A tyrosine on a strand of the target, a DUF6883 domain-containing protein from the Microgenomates group, stood out in a site that mixed hydrophobic strand residues with charged side chains and polar loops.

Target sequence: MKLPFKEKACIPKEKLTDYILSESHPVGSSKAKFFRGLGFDETNVDQLAKSILKVARTNNVKSVRKFTYGTNYIVEGVIETPIGKAVKITTVWFMKTEKSRPSFVTAYPV

Starting nanobody: EVQLVESGGGVVQPGGSLRLSCAASGFDFGIYDMSWVRQAPGKGPEWVSSIFPYGGSTYYADSVKGRFTISRDNSKNTLYLQMNSLRPEDTALYYCARENLRGSKPFDKSSQGTLVTVSS

Backbone model:
Amino acid sequence: MKLPFKEKACIPKEKLTDYILSESHPVGSSKAKFFRGLGFDETNVDQLAKSILKVARTNNVKSVRKFTYGTNYIVEGVIETPIGKAVKITTVWFMKTEKSRPSFVTAYPV
Amino acid sequence: EVQLVESGGGVVQPGGSLRLSCAASGFDFGIYDMSWVRQAPGKGPEWVSSIFPYGGSTYYADSVKGRFTISRDNSKNTLYLQMNSLRPEDTALYYCARENLRGSKPFDKSSQGTLVTVSS
Repeated sequence: MKLPFKEKACIPKEKLTDYILSESHPVGSSKAKFFRGLGFDETNVDQLAKSILKVARTNNVKSVRKFTYGTNYIVEGVIETPIGKAVKITTVWFMKTEKSRPSFVTAYPV
Repeated sequence: EVQLVESGGGVVQPGGSLRLSCAASGFDFGIYDMSWVRQAPGKGPEWVSSIFPYGGSTYYADSVKGRFTISRDNSKNTLYLQMNSLRPEDTALYYCARENLRGSKPFDKSSQGTLVTVSS
């Protein structure tokens, strides 16, 4: 199955600039090394956002994790990168209710 | 409610071993990076080790590399720290912490901590 409401999935820009690409976050700096090593940085954040959204919109849901506060959807997919390599990543999307738009939670290498 | 509850601290002689556990509940443990942090008496917090959600990548402070091993069991929502070859300078309050997914602070939930004392 595909991510519910996938065309309405959203990524707040600060999730990418202040978390995913942040070099000052101890755990996030490991994620930052990964994504920056692929050529993503502050100058092409929109490209990173588009790549992550494309994963959510074009791939099947790998797993669904339901909790009383909402549901996490796990979607894996391949992204093209500024250095020209294609890499596979995991993306996580949260829906507070079955009618909520999916909101980006995190991403990491497969 | 998000909870992190640690156990396994105690008093041990130099060269000894301890295994710390951190039980998680109230959140999707399997998607969070998890960390161990320690605080020695009179000092600020010191990051010790971190592990990625799928259990493949682990990271260590230079001071513990080769002696400590972080692991997790996502089916039990539990984080572990195996501490070998303990030294007096490892004496500290040890706590587990989960990654802050909003980015402004490194952690948004931490356990209360368990005391590890390494003394002869």

That tyrosine, Y108, lay against binder P53 and Y54. Elsewhere, binder D28 paired with target R65, and binder D33 and E99 with target K31. Numbering runs sequentially along each chain and follows no antibody scheme. All structures and outcomes here were computed, and none was checked by experiment.

## Round 1: D28V+L101R

With D28V+L101R, the modelled interface deteriorated sharply. In the binder's CDR1, D28 had formed a salt bridge with target R65, rested against F67 and hydrogen-bonded to N72. In CDR3, L101 had made a backbone hydrogen bond to target K15. The variant could not be placed reliably, and neither mutation could be blamed alone.

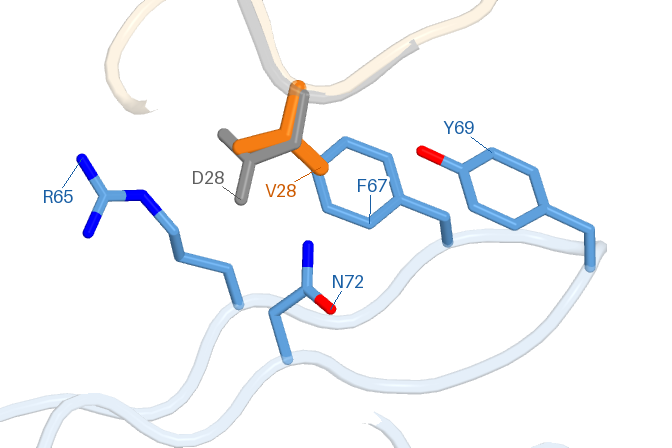
D28V overlaid on the earlier pose, with the old side chain gray, the new one orange and target R65, F67, Y69 and N72 blue. These views use one predicted model apiece and draw its polar contacts as dashes; the text counts only contacts that most of the models share.

## Round 2: D28I+G103I

D28I+G103I also caused a large deterioration from the start. Isoleucine could not supply the aspartate's polar bonds, and in CDR3 it added bulk where G103 had only grazed target D18 and H25. No dependable pose emerged.

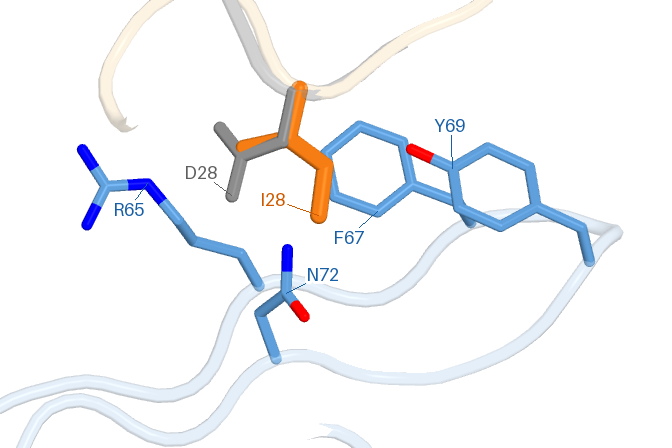
D28I overlaid on the earlier pose, near target R65, F67, Y69 and N72.

## Round 3: D28S+G103S

Under D28S+G103S, the modelled interface again deteriorated badly, leaving the binder's placement uncertain. Serine is polar but uncharged, so losing the salt bridge to target R65 was a plausible cause, though this pair did not isolate it.

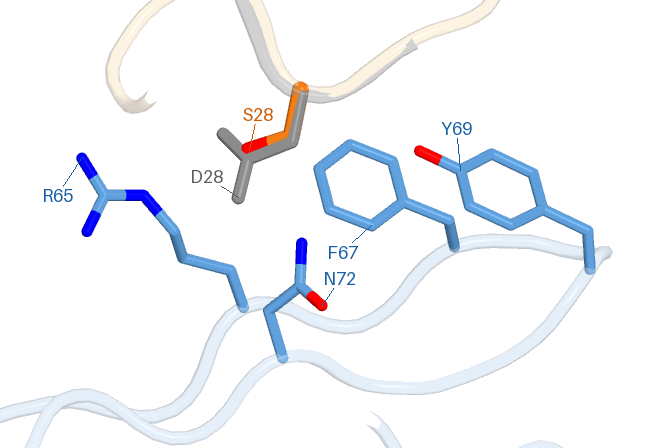
D28S superimposed on the earlier pose, beside target R65, F67, Y69 and N72.

## Round 4: D33R+L101Y

D33R+L101Y made the modelled interface deteriorate severely, with no trustworthy pose. Binder D33, in CDR1, had touched target V27 and paired with K31. A long, positive arginine may have been crowded or repelled there, but the tyrosine could also have contributed.

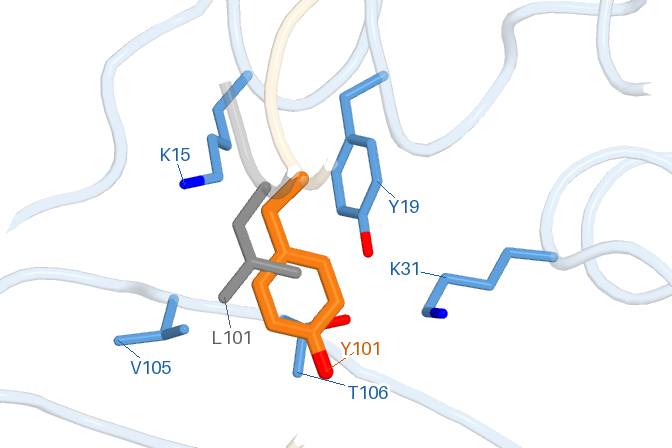
L101Y with target K15, Y19, K31, V105 and T106.

## Round 5: I31A

The single mutation I31A brought a steep deterioration. This CDR1 isoleucine had leaned on V92 in a target strand, and the alanine variant found no reliable position. A methyl group was probably too small to maintain that hydrophobic contact.

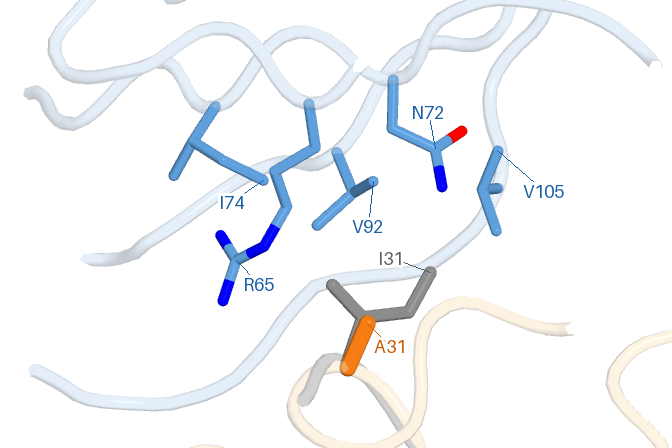
I31A overlaid on the earlier pose, among target R65, N72, I74, V92 and V105.

## Round 6: I31T

The modelled interface deteriorated greatly with I31T as well, and the pose was again unresolved. Threonine is branched like isoleucine but shorter and polar, which suggested that target V92 needed a larger nonpolar partner.

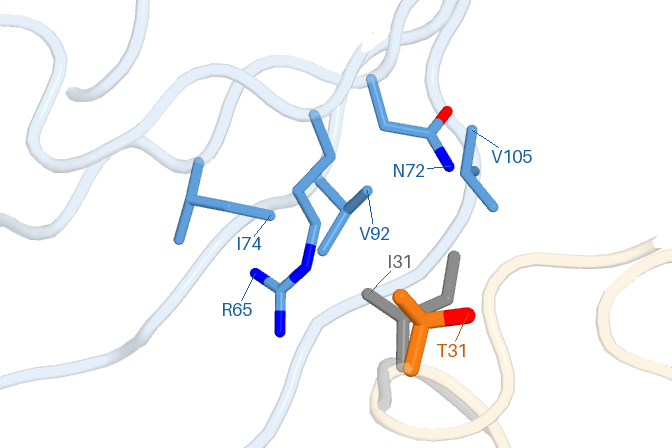
I31T overlaid on the earlier pose, among target R65, N72, I74, V92 and V105.

## Round 7: L101A

After L101A, the modelled interface deteriorated, though less drastically. Alanine settled against target Y19, but the backbone hydrogen bond to K15 disappeared. Shrinking the side chain may have shifted the binder's loop.

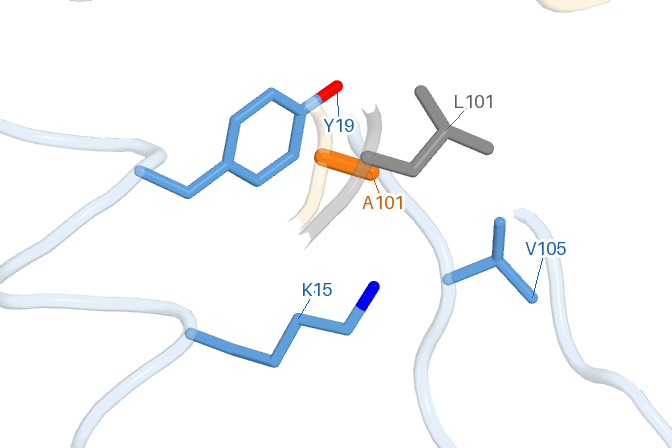
L101A beside target K15, Y19 and V105.

## Round 8: G103Y

G103Y left the modelled interface about the same. Tyrosine lay against target D18, where glycine had only brushed D18 and H25. The added contact brought no clear benefit, and the mutation was not kept.

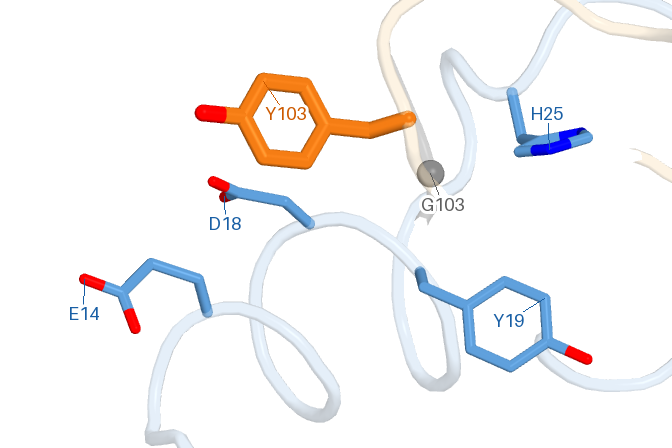
G103Y with target E14, D18, Y19 and H25.

## Round 9: G103S

G103S alone made little difference, so the start remained the best design so far. Serine skimmed target D18 and Y19, while neighbouring binder S104 gained a hydrogen bond between its backbone and that of D18. This tolerance pointed to D28S as the damaging half of round 3.

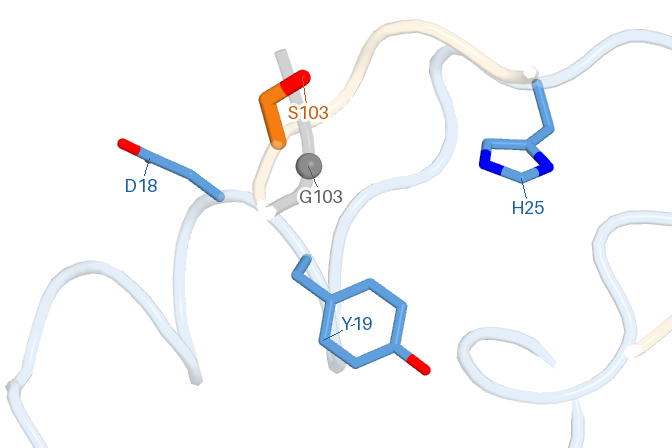
G103S near target D18, Y19 and H25.

## Round 10: L101H

With L101H, the modelled interface improved, giving a new best design so far. Histidine retained the backbone hydrogen bond to target K15 and added packing against Y19, V105 and T106. Its flat, polar ring seemed to suit this meeting of helix and strand, where aromatic, aliphatic and hydroxyl groups came together.

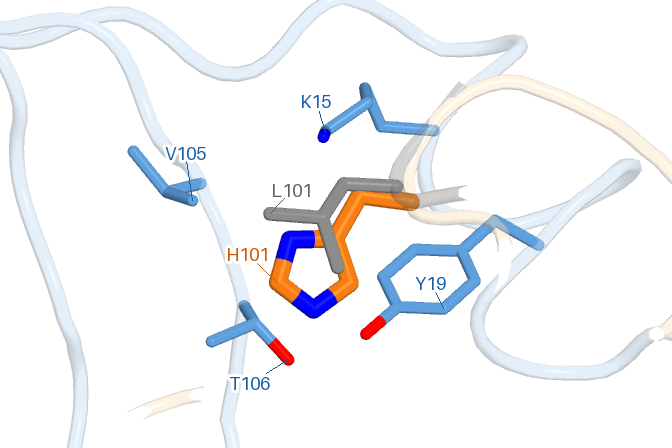
L101H among target K15, Y19, V105 and T106.

## Round 11: F52Y+Y54F

Adding F52Y+Y54F to the L101H design improved the modelled interface further, and both CDR2 mutations were carried forward. F52 had contacted target S30 and P109, whereas Y52 hydrogen-bonded to the backbone of S29 and lay against Y108 and P109. Binder Y54 had contacted only Y108, whereas F54 also reached target I74, T90 and V92. Binder I31 and D33 gained backbone hydrogen bonds to Y108, with D33 also packing against it.

The swap plausibly put a hydroxyl where it had a partner and removed one from a largely hydrophobic patch, although the two effects were not separated.

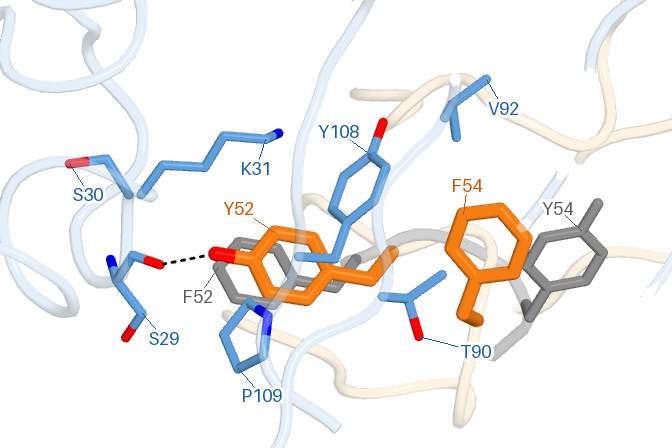
F52Y+Y54F with target S29, S30, K31, T90, V92, Y108 and P109.

## Round 12: R102Q

The modelled interface held steady with R102Q, which was not retained. Arginine had no lasting target contact and glutamine scarcely reached target K15, so this CDR3 side chain appeared to contribute little.

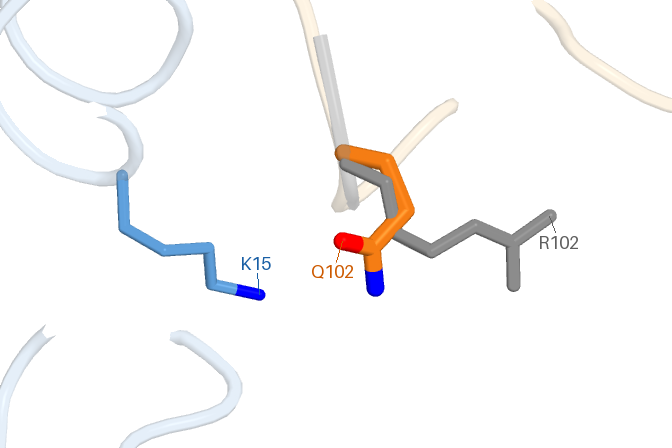
R102Q near target K15.

## Round 13: G30V

G30V produced no appreciable change and was set aside. In CDR1, valine pressed against target R65, which glycine had only grazed. However, binder I31 and D33 lost their backbone hydrogen bonds to target Y108, and D33 its packing there. The gain and losses may have cancelled out.

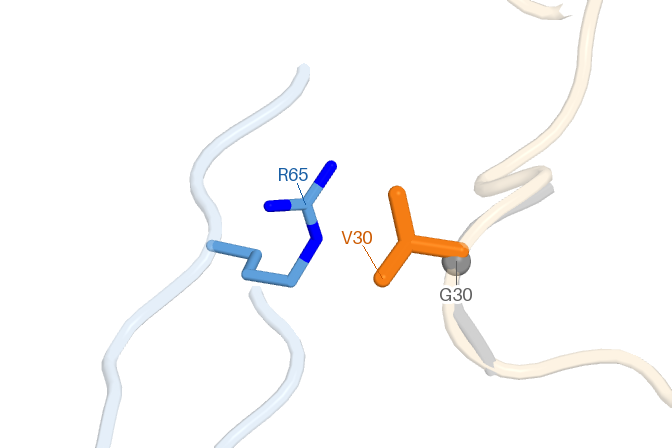
G30V beside target R65.

## Round 14: H101P+S104P

H101P+S104P led to a severe deterioration, with no credible pose. Binder H101 had bonded to target K15 and packed against Y19, V105 and T106, while binder S104 had made backbone hydrogen bonds with target D18 and S24. Proline lacks an amide hydrogen and restricts the backbone, so either mutation could have disrupted CDR3.

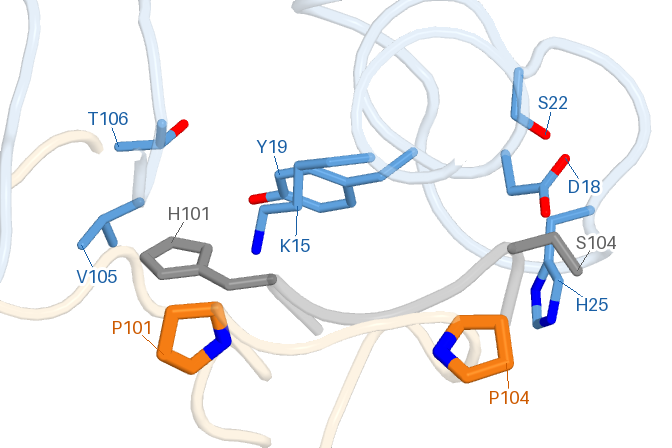
H101P+S104P with target K15, D18, Y19, S22, H25, V105 and T106.

## Round 15: I31L+S104P

With I31L+S104P, the modelled interface deteriorated markedly. Leucine still met target V92 but lost the backbone hydrogen bond to Y108. Proline kept the bond to target S24 but not the one to D18, consistent with its missing amide hydrogen. Either loss could have mattered.

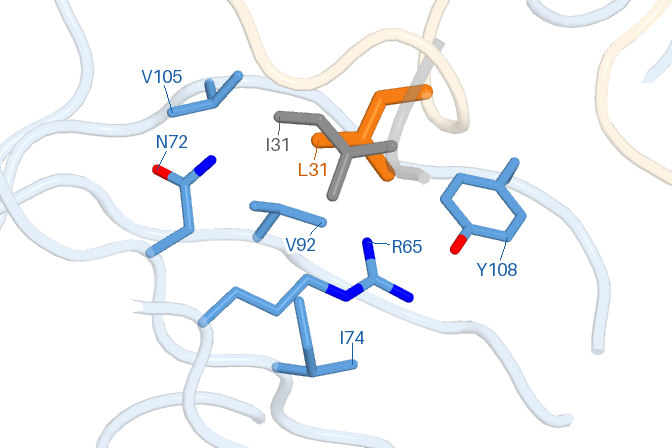
I31L among target R65, N72, I74, V92, V105 and Y108.

## Round 16: D33S

D33S improved the modelled interface and joined the best design so far. Serine gave up the salt bridge to target K31 but preserved the backbone hydrogen bond and packing with Y108, and binder E99 now packed against that tyrosine too. Because E99 also paired with K31, the aspartate's charge may have been dispensable, and a smaller residue may have eased the fit around Y108.

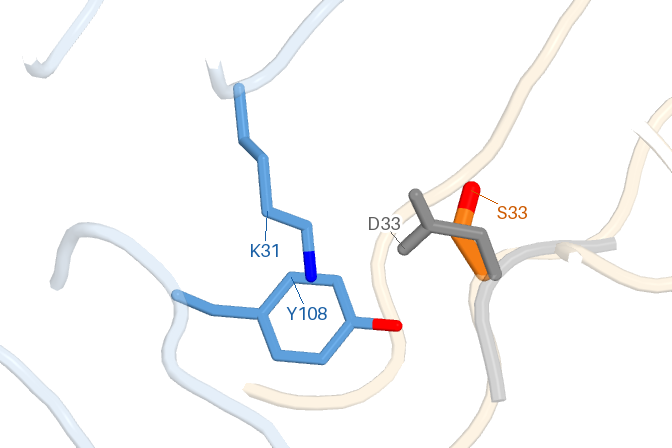
D33S beside target K31 and Y108.

## Round 17: P53L

A large deterioration followed P53L. Leucine touched target Y108 as proline had, but binder S33 lost its backbone hydrogen bond there, and binder F54 left target T90 and V92 while picking up R65. The rigid proline had probably held CDR2 in a shape that seated F54.

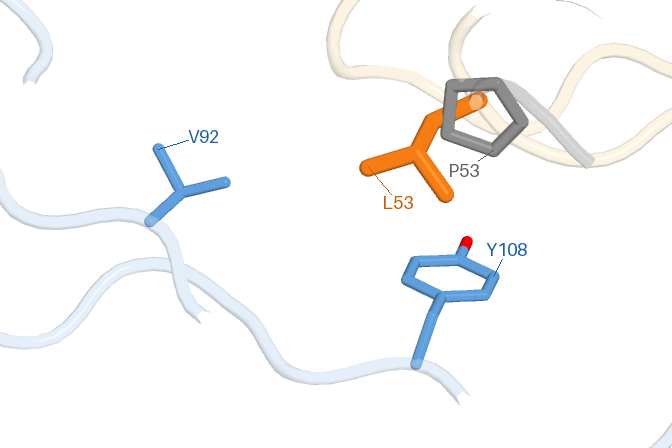
P53L with target V92 and Y108.

## Round 18: S33L+H101W

Under S33L+H101W, the modelled interface deteriorated heavily. Tryptophan reproduced histidine's contacts, while leucine kept the backbone hydrogen bond to target Y108 but no longer packed there. Binder E99 also lost its packing with Y108, and binder S104 its bond to target D18. Extra bulk at either position may have displaced these neighbours.

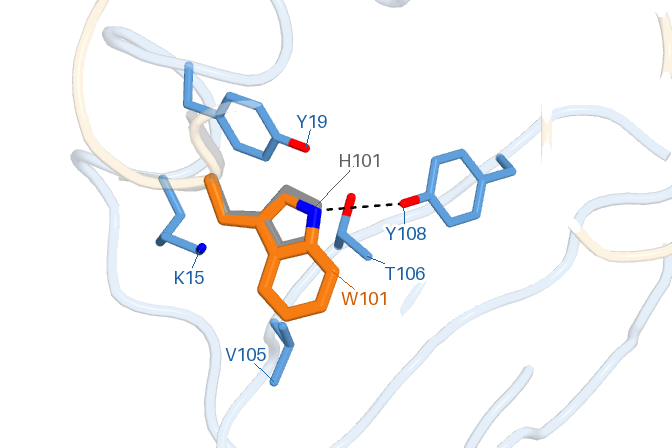
H101W among target K15, Y19, V105, T106 and Y108.

## Round 19: D28S

D28S, this time alone, made the modelled interface deteriorate sharply. Serine still contacted target F67 and N72, but lost the salt bridge and packing with R65 and a backbone hydrogen bond to Y69. Binder S33 also parted from target Y108, and binder F54 exchanged target T90 for R65. As every replacement of D28 had removed its charge and fared badly, the salt bridge likely helped position both CDR1 and CDR2.

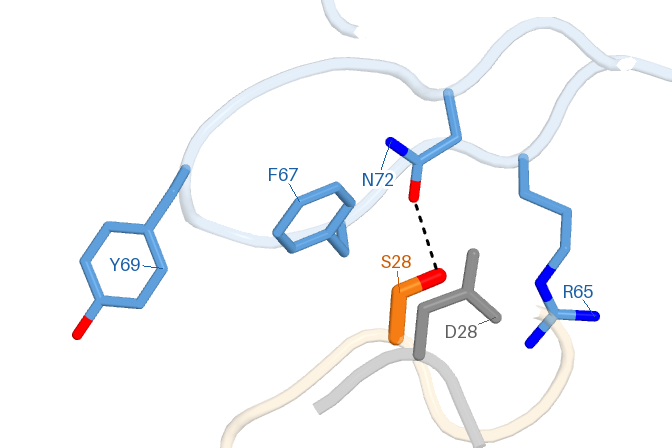
D28S with target R65, F67, Y69 and N72.

## The resulting design

The best design overall carried D33S+F52Y+Y54F+L101H. Its modelled interface was greatly improved over the start and was predicted with confidence.

Final sequence: EVQLVESGGGVVQPGGSLRLSCAASGFDFGIYSMSWVRQAPGKGPEWVSSIYPFGGSTYYADSVKGRFTISRDNSKNTLYLQMNSLRPEDTALYYCARENHRGSKPFDKSSQGTLVTVSS

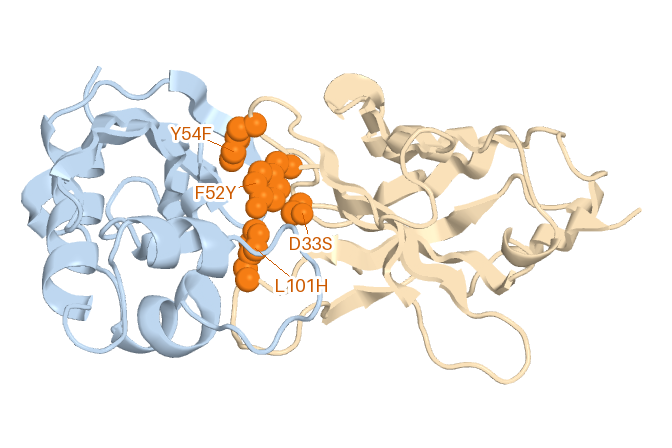
The whole final complex, with the target pale blue, the binder pale orange and the side chains of D33S+F52Y+Y54F+L101H as orange spheres.

The predictions favored a binder that surrounded target Y108 and was anchored on either side. In CDR1, that meant aspartate at 28 for target R65, isoleucine at 31 for V92, and a small serine at 33 beside Y108. In CDR2, they favored proline at 53, flanked by a pair tested only together: tyrosine at 52 for the target's S29 backbone and phenylalanine at 54 for I74, T90 and V92. In CDR3, histidine at 101 suited target Y19, V105 and T106. It was accompanied by binder E99, never mutated, which linked target Y19, K31 and Y108, and by the backbone bonds of binder S104.

Binder positions 30, 102 and 103 tolerated the single mutations tried, without predicted gain. The models argued against removing the charge at 28, shrinking 31 or 101, or trading proline 53 for leucine. Less certainly, since the evidence came from paired mutations, they disfavored bulky residues at 33 and prolines at 101 or 104.